The binder covers a mostly nonpolar surface on its target, a DUF4258 domain-containing protein from Propionibacteriales. The patch runs across several strands and the loops beside them, and ends at a short helix bearing a tryptophan. All structures here are computed, and every change in binding reflects how a structure prediction model rates that variant's interface, with nothing measured.

Target sequence: MGPAIYLGLVIADPSVVAKLHEKHTITLEQVREAIQWPAKARTAEETHPEHGWRVVAIGTAACGDTVLATLLPVPTWAGTAADTWVVLTARWVR

Starting design, an 83-residue minibinder: GNLNQVPDSLFKVSLDGRELTVKSAFEDKDKNELIIKVKKLNPSSSHYVNLEVGGKTLRLRATFDLKKKTIRISVADIERAMQ

Computed backbone of the complex, before any changes:
Amino acid sequence: MGPAIYLGLVIADPSVVAKLHEKHTITLEQVREAIQWPAKARTAEETHPEHGWRVVAIGTAACGDTVLATLLPVPTWAGTAADTWVVLTARWVR
Amino acid sequence: GNLNQVPDSLFKVSLDGRELTVKSAFEDKDKNELIIKVKKLNPSSSHYVNLEVGGKTLRLRATFDLKKKTIRISVADIERAMQ
């Protein structure tokens, strides 16, 4: 059992941002509204058998709809702020 | 293994003054290494790569596997260079 997950900063590559817009009609800002602190997202840990540990987060964007996002932690050696997470994918949940 | 995916947008890697095209990257937590798979890896007499990460360019010792097209870099070396 690890410490509580803190989604302090949520970032995404430009290609992921484009894909979220094109395939899921969701913006990075909407993802941040739903899951980035101070949003009160629910989180779950999962371990992919080949790619390792990741987090799934679910929260509500400003529009009132629910976002589900899959996140990777940024490695400690990358020189970014603590508690930074990269979006792999996100979608609206019906 | 204990491999954690590393988003390839976090860094750039160069060998012999040329940027390599990264296909995937993982952190091997057991060996404390960054493993970078590249599209093409030519033979080189150099034992070093340049890693651009966190706004810095680091010159780091690397191990090359030409058959697997992988580059391995000690995370401890990265951490020391970032300090």
């Amino acid at each position: 059992m690890g410490p509580a997950i803190y989604l302090g900063l949520v970032i995404a590559d430009p290609s992921v941002v484009a894909k979220l817009h094109e395939k899921h009609t969701i913006t990075l800002e909407q993802v941040r509204e739903a899951i980035q602190w101070p949003a009160k997202a629910r989180t779950a840990e999962e371990t992919h058998p080949e790619h390792g540990w990741r987090v799934v987060a679910i929260g509500t964007a400003a529009c009132g709809d629910t976002v589900l996002a899959t996140l990777l932690p940024v490695p400690t050696w990358a020189g970014t702020a603590a508690d930074t997470w990269v979006v792999l994918t996100a979608r609206w949940v019906r | 293994g204990n491999l954690n995916q590393v988003p390839d947008s976090l860094f750039k890697v160069s060998l012999d003054g040329r940027e390599l095209t990264v296909k995937s990257a993982f952190e091997d937590k057991d060996k404390n290494e960054l493993i970078i798979k590249v599209k093409k890896l030519n033979p080189s007499s150099s034992h070093y790569v340049n890693l651009e990460v966190g706004g810095k360019t680091l010159r780091l010792r690397a191990t090359f596997d030409l058959k697997k097209k992988t580059i391995r870099i000690s995370v401890a070396d990265i951490e020391r260079a970032m300090q």

In the starting model, the binder's first strand and the loop after it lie along target H51, L72, V74 and V86, with binder S9 reaching target D13. Binder V6, L34, V53, V75 and I78 gather around target W77, to which binder E27 forms a hydrogen bond. Each mutant is made from the best design so far and compared with it.

## Mutant 1: M82→F

For the M82→F variant, the predicted binding affinity declines. M82, in the binder's helix, only grazes target W77, A78 and G79, and with phenylalanine there the model cannot place the binder confidently. A rigid ring may fit this edge less easily than a flexible chain. M82 stays.

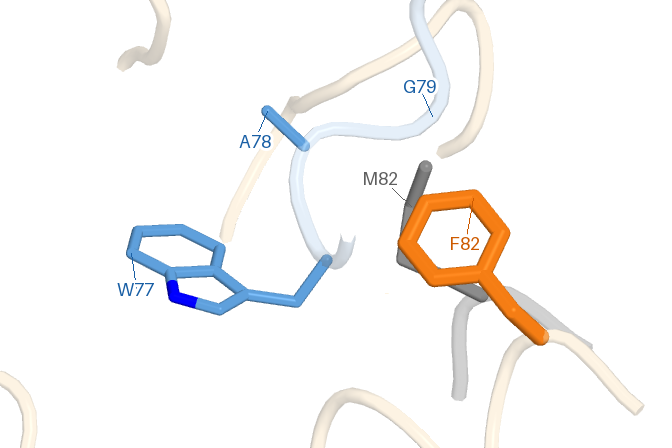
M82→F beside target W77, A78 and G79, with the old side chain in gray, the new one in orange and target residues in blue. Each close-up shows one of several predicted models, with close polar atoms joined by dashes; the text follows the consensus of the predictions, so the two can differ.

## Mutant 2: V53→W

V53→W is predicted to weaken binding sharply. Binder V53, on the fifth strand, sits against target W77 and A78, and the mutant has no reliable docked arrangement. The likely problem is space, since an indole added here could crowd the room that the target's own tryptophan needs. The valine is kept.

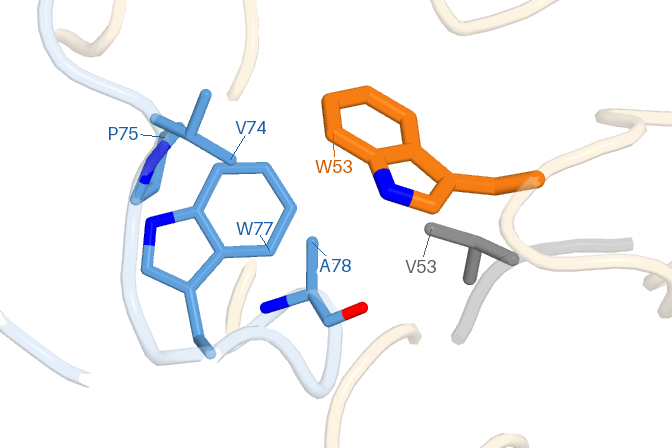
V53→W with target V74, P75, W77 and A78.

## Mutant 3: L3→R

Introduced into this binder, L3→R is a neutral change for predicted binding. The leucine, on the first strand, brushes target H51 and G52, while the arginine brushes target W53 instead. Elsewhere, binder F26 loses its packing on target H51. Neither side chain at position 3 does much at the interface, and the substitution is not carried forward.

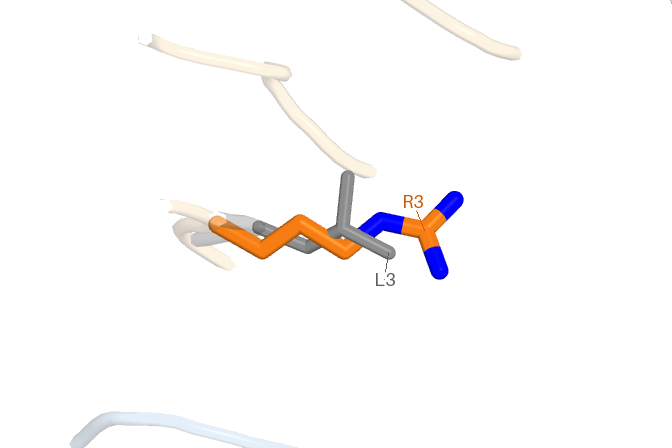
L3→R, with the old binder laid onto the new pose and no target residue near enough to draw.

## Mutant 4: I78→R

With I78→R, the computed affinity drops steeply. I78 extends from the binder's helix to rest against target W77, and the arginine version gives no trustworthy complex. Arginine can stack on tryptophan, but here it would probably push a charge into a nonpolar cluster. I78 remains.

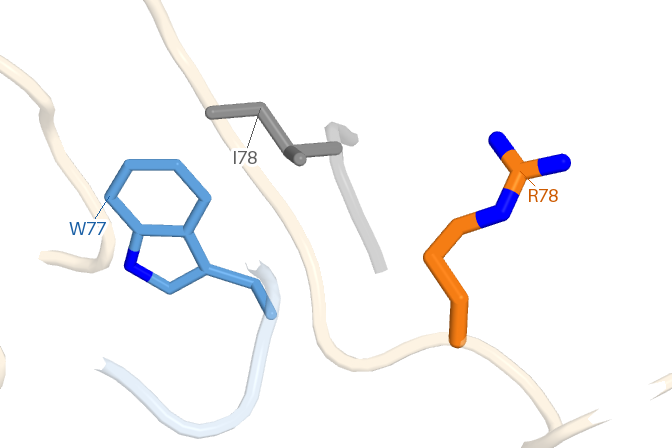
I78→R and target W77, with the variant laid onto the earlier design's pose.

## Mutant 5: L10→A

L10→A weakens binding in the model. L10, in the loop after the binder's first strand, packs against target V74, and with alanine the binder's placement becomes uncertain. A lone methyl group presumably falls short of the surface that leucine covers. The leucine stays.

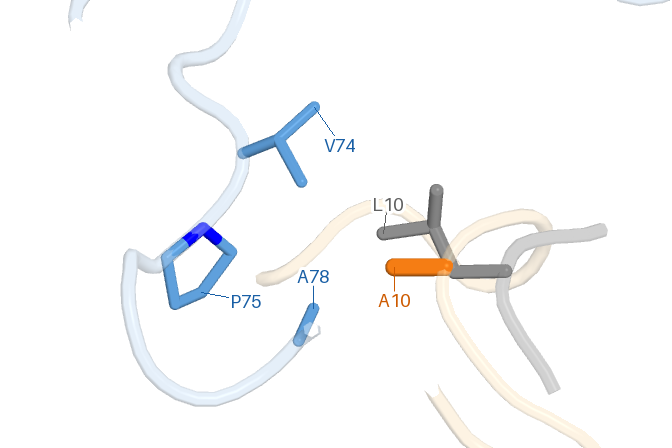
L10→A with target V74, P75 and A78.

## Mutant 6: P7→A

In the same binder loop, P7→A is a large improvement for predicted binding. Proline touches target L72 and V86, whereas alanine keeps only V86, so extra packing at this position does not explain the gain.

Proline restricts the backbone and has no amide hydrogen, and a small residue without those constraints may let the neighboring strand settle better. In keeping with that idea, the new model shows a hydrogen bond from binder N4 to the backbone of target W53, which is not seen at the start. This mutant becomes the best design so far.

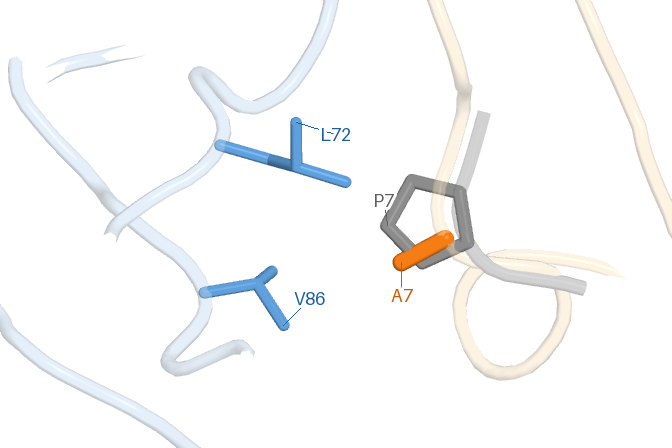
P7→A with target L72 and V86.

## Mutant 7: T57→I

For the T57→I variant, the predicted affinity holds steady. Position 57 lies on the binder's sixth strand, and neither residue makes lasting contact with the target. Both are beta-branched and suit a strand, so the lack of effect is unsurprising. The design carries on with P7→A alone.

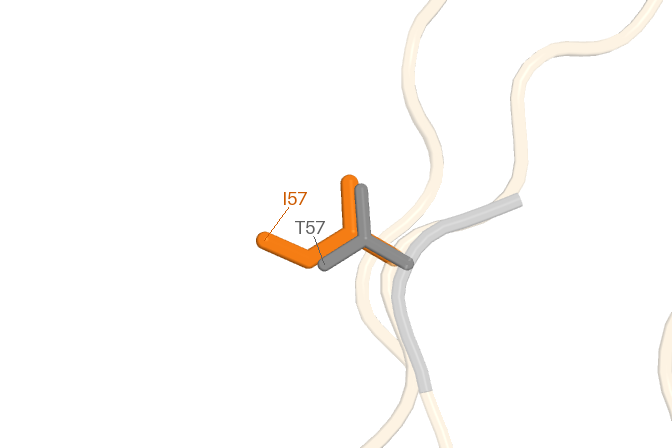
T57→I, with no target residue close enough to be drawn.

## Mutant 8: V75→F

V75→F is expected to weaken binding greatly. V75 is another residue of the binder's helix that leans on target W77, and phenylalanine leaves the model without a convincing complex. As at binder position 53, an aromatic ring seems too large for a space that valine fills. V75 is retained.

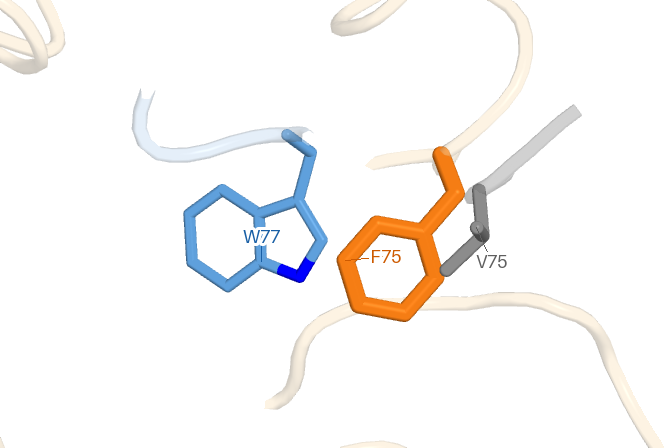
V75→F next to target W77.

## Mutant 9: L3→K

Introduced into the best design so far, L3→K is a setback for predicted binding. Lysine skims target H51 and G52 just as leucine does, so the contacts offer no explanation. Positive charge alone is a doubtful cause, because arginine was neutral here, although that was before P7→A. L3 stays.

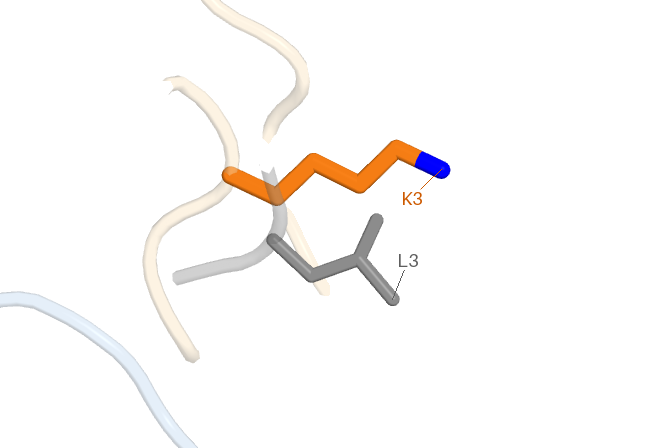
L3→K, where no target residue lies within drawing range.

## Mutant 10: L10→I

For L10→I, the modelled affinity falls a long way. Binder L10 lies against target V74, and its isomer yields no dependable placement. The two are alike in size and hydrophobicity, which points to shape: isoleucine branches right next to the backbone and may fit this loop poorly. The substitution is dropped.

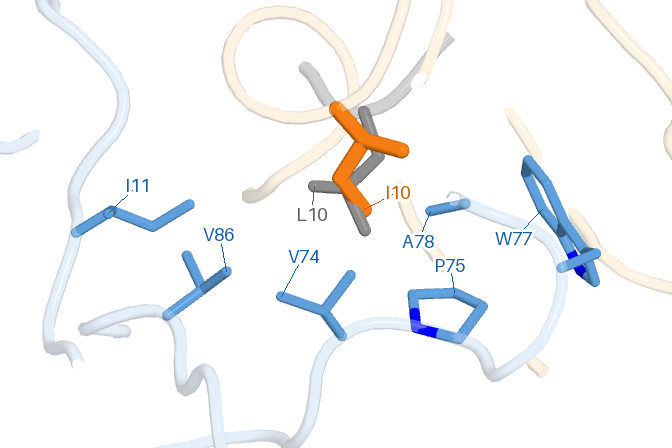
L10→I with target I11, V74, P75, W77, A78 and V86.

## Mutant 11: F26→S

F26→S severely weakens predicted binding. F26, on the binder's third strand, rests against target H51, and with serine the docking becomes uncertain. A small hydroxyl side chain cannot offer histidine the same broad face. Still, that contact disappeared in mutant 3 at no apparent cost, so the ring may also support the binder's own structure. F26 is kept.

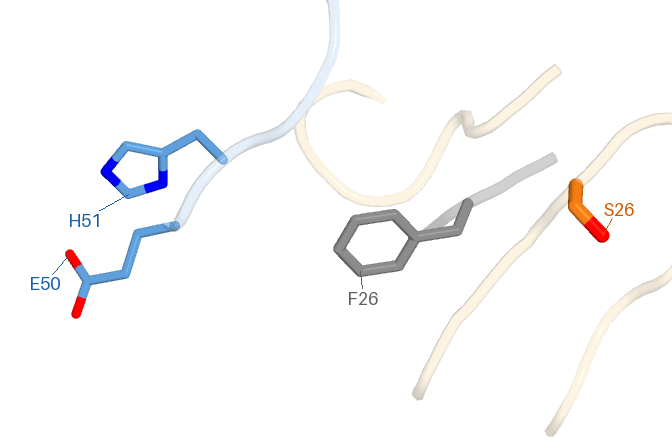
F26→S with target E50 and H51.

## Mutant 12: L10→Y

In this binder, L10→Y is a major setback for computed binding. Tyrosine keeps leucine's contact with target V74 and adds I11 and V86, and binder A7 gains a backbone hydrogen bond with target P73. However, binder N4 loses its hydrogen bond to target W53, binder Q5 loses its backbone bond with target H51, and binder V6 comes off target W77.

The larger ring appears to win local contacts by shifting the whole segment out of place. Leucine stays, having outperformed a smaller, a differently branched and a larger residue.

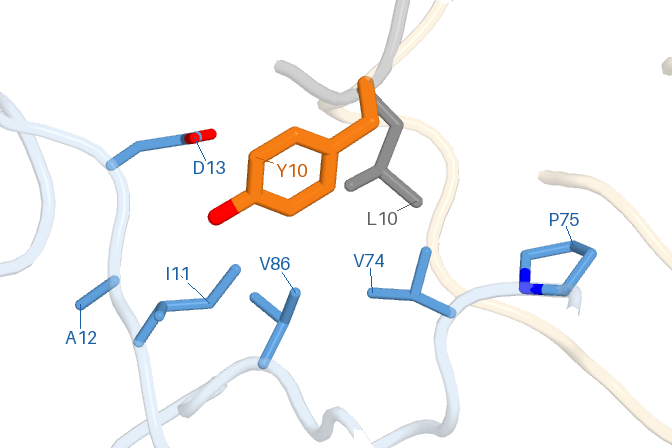
L10→Y with target I11, A12, D13, V74, P75 and V86.

## Mutant 13: N4→L

For the N4→L variant, the expected affinity declines. On the binder's first strand, asparagine hydrogen-bonds to the backbone of target W53, which a leucine side chain cannot do. Leucine packs on target W53 and P73 instead, while the backbone bond from binder Q5 to target H51 and the packing of binder V53 on target W77 both disappear. The polar link probably helps align the strand, and N4 remains.

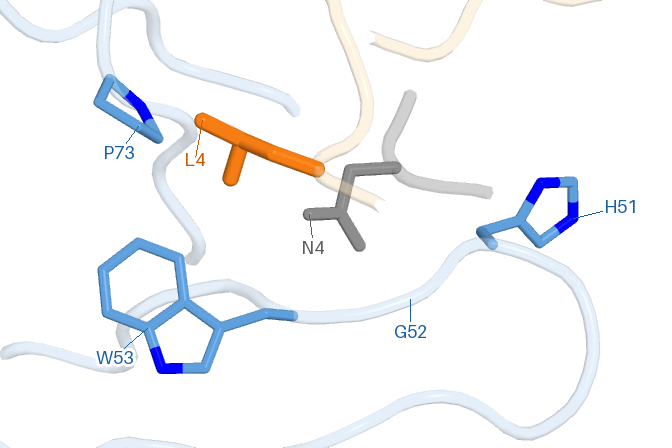
N4→L with target H51, G52, W53 and P73.

## Mutant 14: A7→I

A7→I weakens binding heavily in the prediction. Binder A7 tucks against target V86, and with isoleucine no firm pose emerges. Alanine now beats both proline and isoleucine, suggesting that this spot has little room or needs a backbone shape that both resist. The alanine is kept.

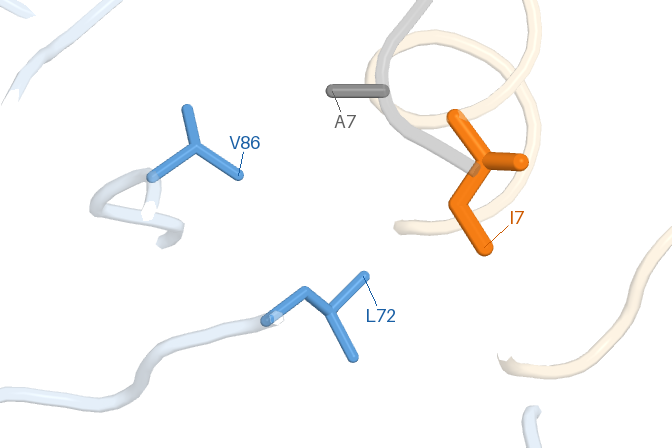
A7→I with target L72 and V86.

## Mutant 15: Q5→N

Introduced on the binder's first strand, Q5→N is a large setback for predicted binding. Glutamine packs on target H51 and L72, and its backbone hydrogen-bonds with H51. Asparagine keeps only the L72 contact. Binder N4 also loses its bond to target W53, and binder A7 leaves target V86.

The amide group is unchanged, so the missing methylene, or asparagine's weaker preference for strands, may be what unsettles the segment. Q5 stays.

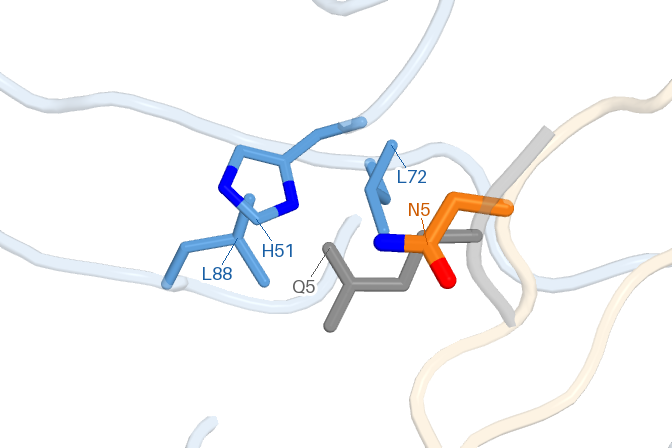
Q5→N with target H51, L72 and L88.

## Mutant 16: S9→F

For the S9→F variant, the predicted affinity improves. Serine, in the binder's loop, touches target D13 and forms a hydrogen bond to it. Phenylalanine gives up that bond but spreads over target I11, A12, D13 and V86.

Covering this largely nonpolar patch is probably worth more than a hydrogen bond for which water can compete. Tyrosine at position 10 also reached target I11 and V86, but from position 9 a ring gets there with the first strand's hydrogen bonds intact. S9→F joins P7→A in the best design so far.

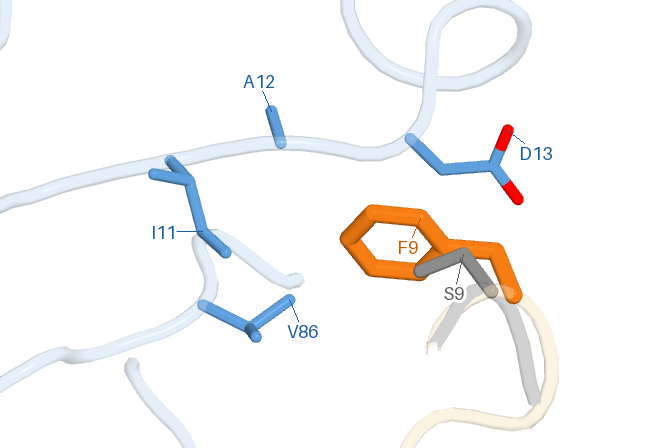
S9→F with target I11, A12, D13 and V86.

## Mutant 17: M82→R

M82→R has essentially no effect on predicted binding. Binder M82 makes only glancing contact with target W77, A78 and G79, and arginine packs against W77 without any clear benefit. Given the earlier phenylalanine result, this edge seems to accept long, flexible chains more readily than a rigid ring. The methionine is retained.

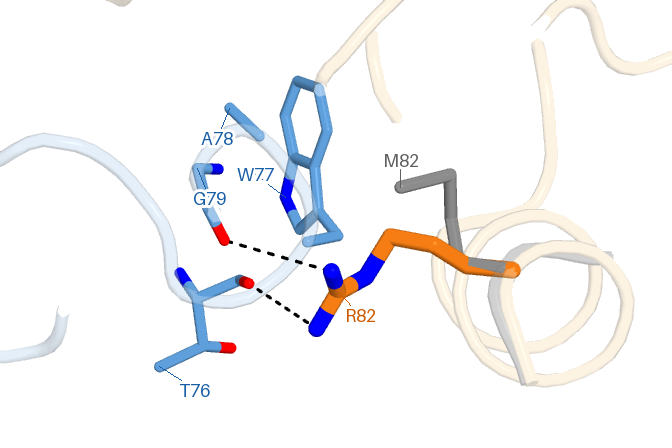
M82→R with target T76, W77, A78 and G79.

## What the predictions favor

The best design overall is mutant 16, carrying P7→A and S9→F. It is predicted to bind far better than the starting design, and its interface is modelled with confidence.

Final design: GNLNQVADFLFKVSLDGRELTVKSAFEDKDKNELIIKVKKLNPSSSHYVNLEVGGKTLRLRATFDLKKKTIRISVADIERAMQ

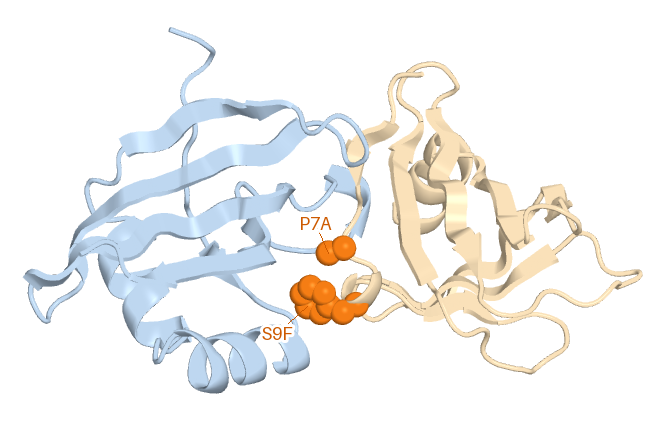
The whole final complex, with the target in pale blue, the binder in pale orange and the side chains that differ from the start as orange spheres.

At one end of the site, the predictions favor a well-aligned first strand. Binder N4 offers a polar side chain to the backbone of target W53. Binder Q5 bonds to the backbone of target H51, packs on H51 and L72, and in the final model also hydrogen-bonds to target R54. Binder F26 adds an aromatic face against target H51.

In the binder's loop, the preferred pattern is a small alanine at 7 against target V86, a phenylalanine at 9 over target I11, A12, D13 and V86, and a leucine at 10 on target V74. Binder D8 still sits near the like-charged target D13, and no mutant tests whether changing it helps.

Around target W77, the models favor modest aliphatic side chains. Binder V6, L34, V53 and I78 supply these in the final complex, with a backbone hydrogen bond from binder G54 to target A78 alongside, and valine is also preferred at binder position 75. Binder positions 3, 57 and 82 yield no predicted gain.

The predictions argue against aromatic bulk at binder positions 53, 75 and 82, arginine at 78, proline or isoleucine at 7, and extra packing that comes at the cost of the first strand's hydrogen bonds.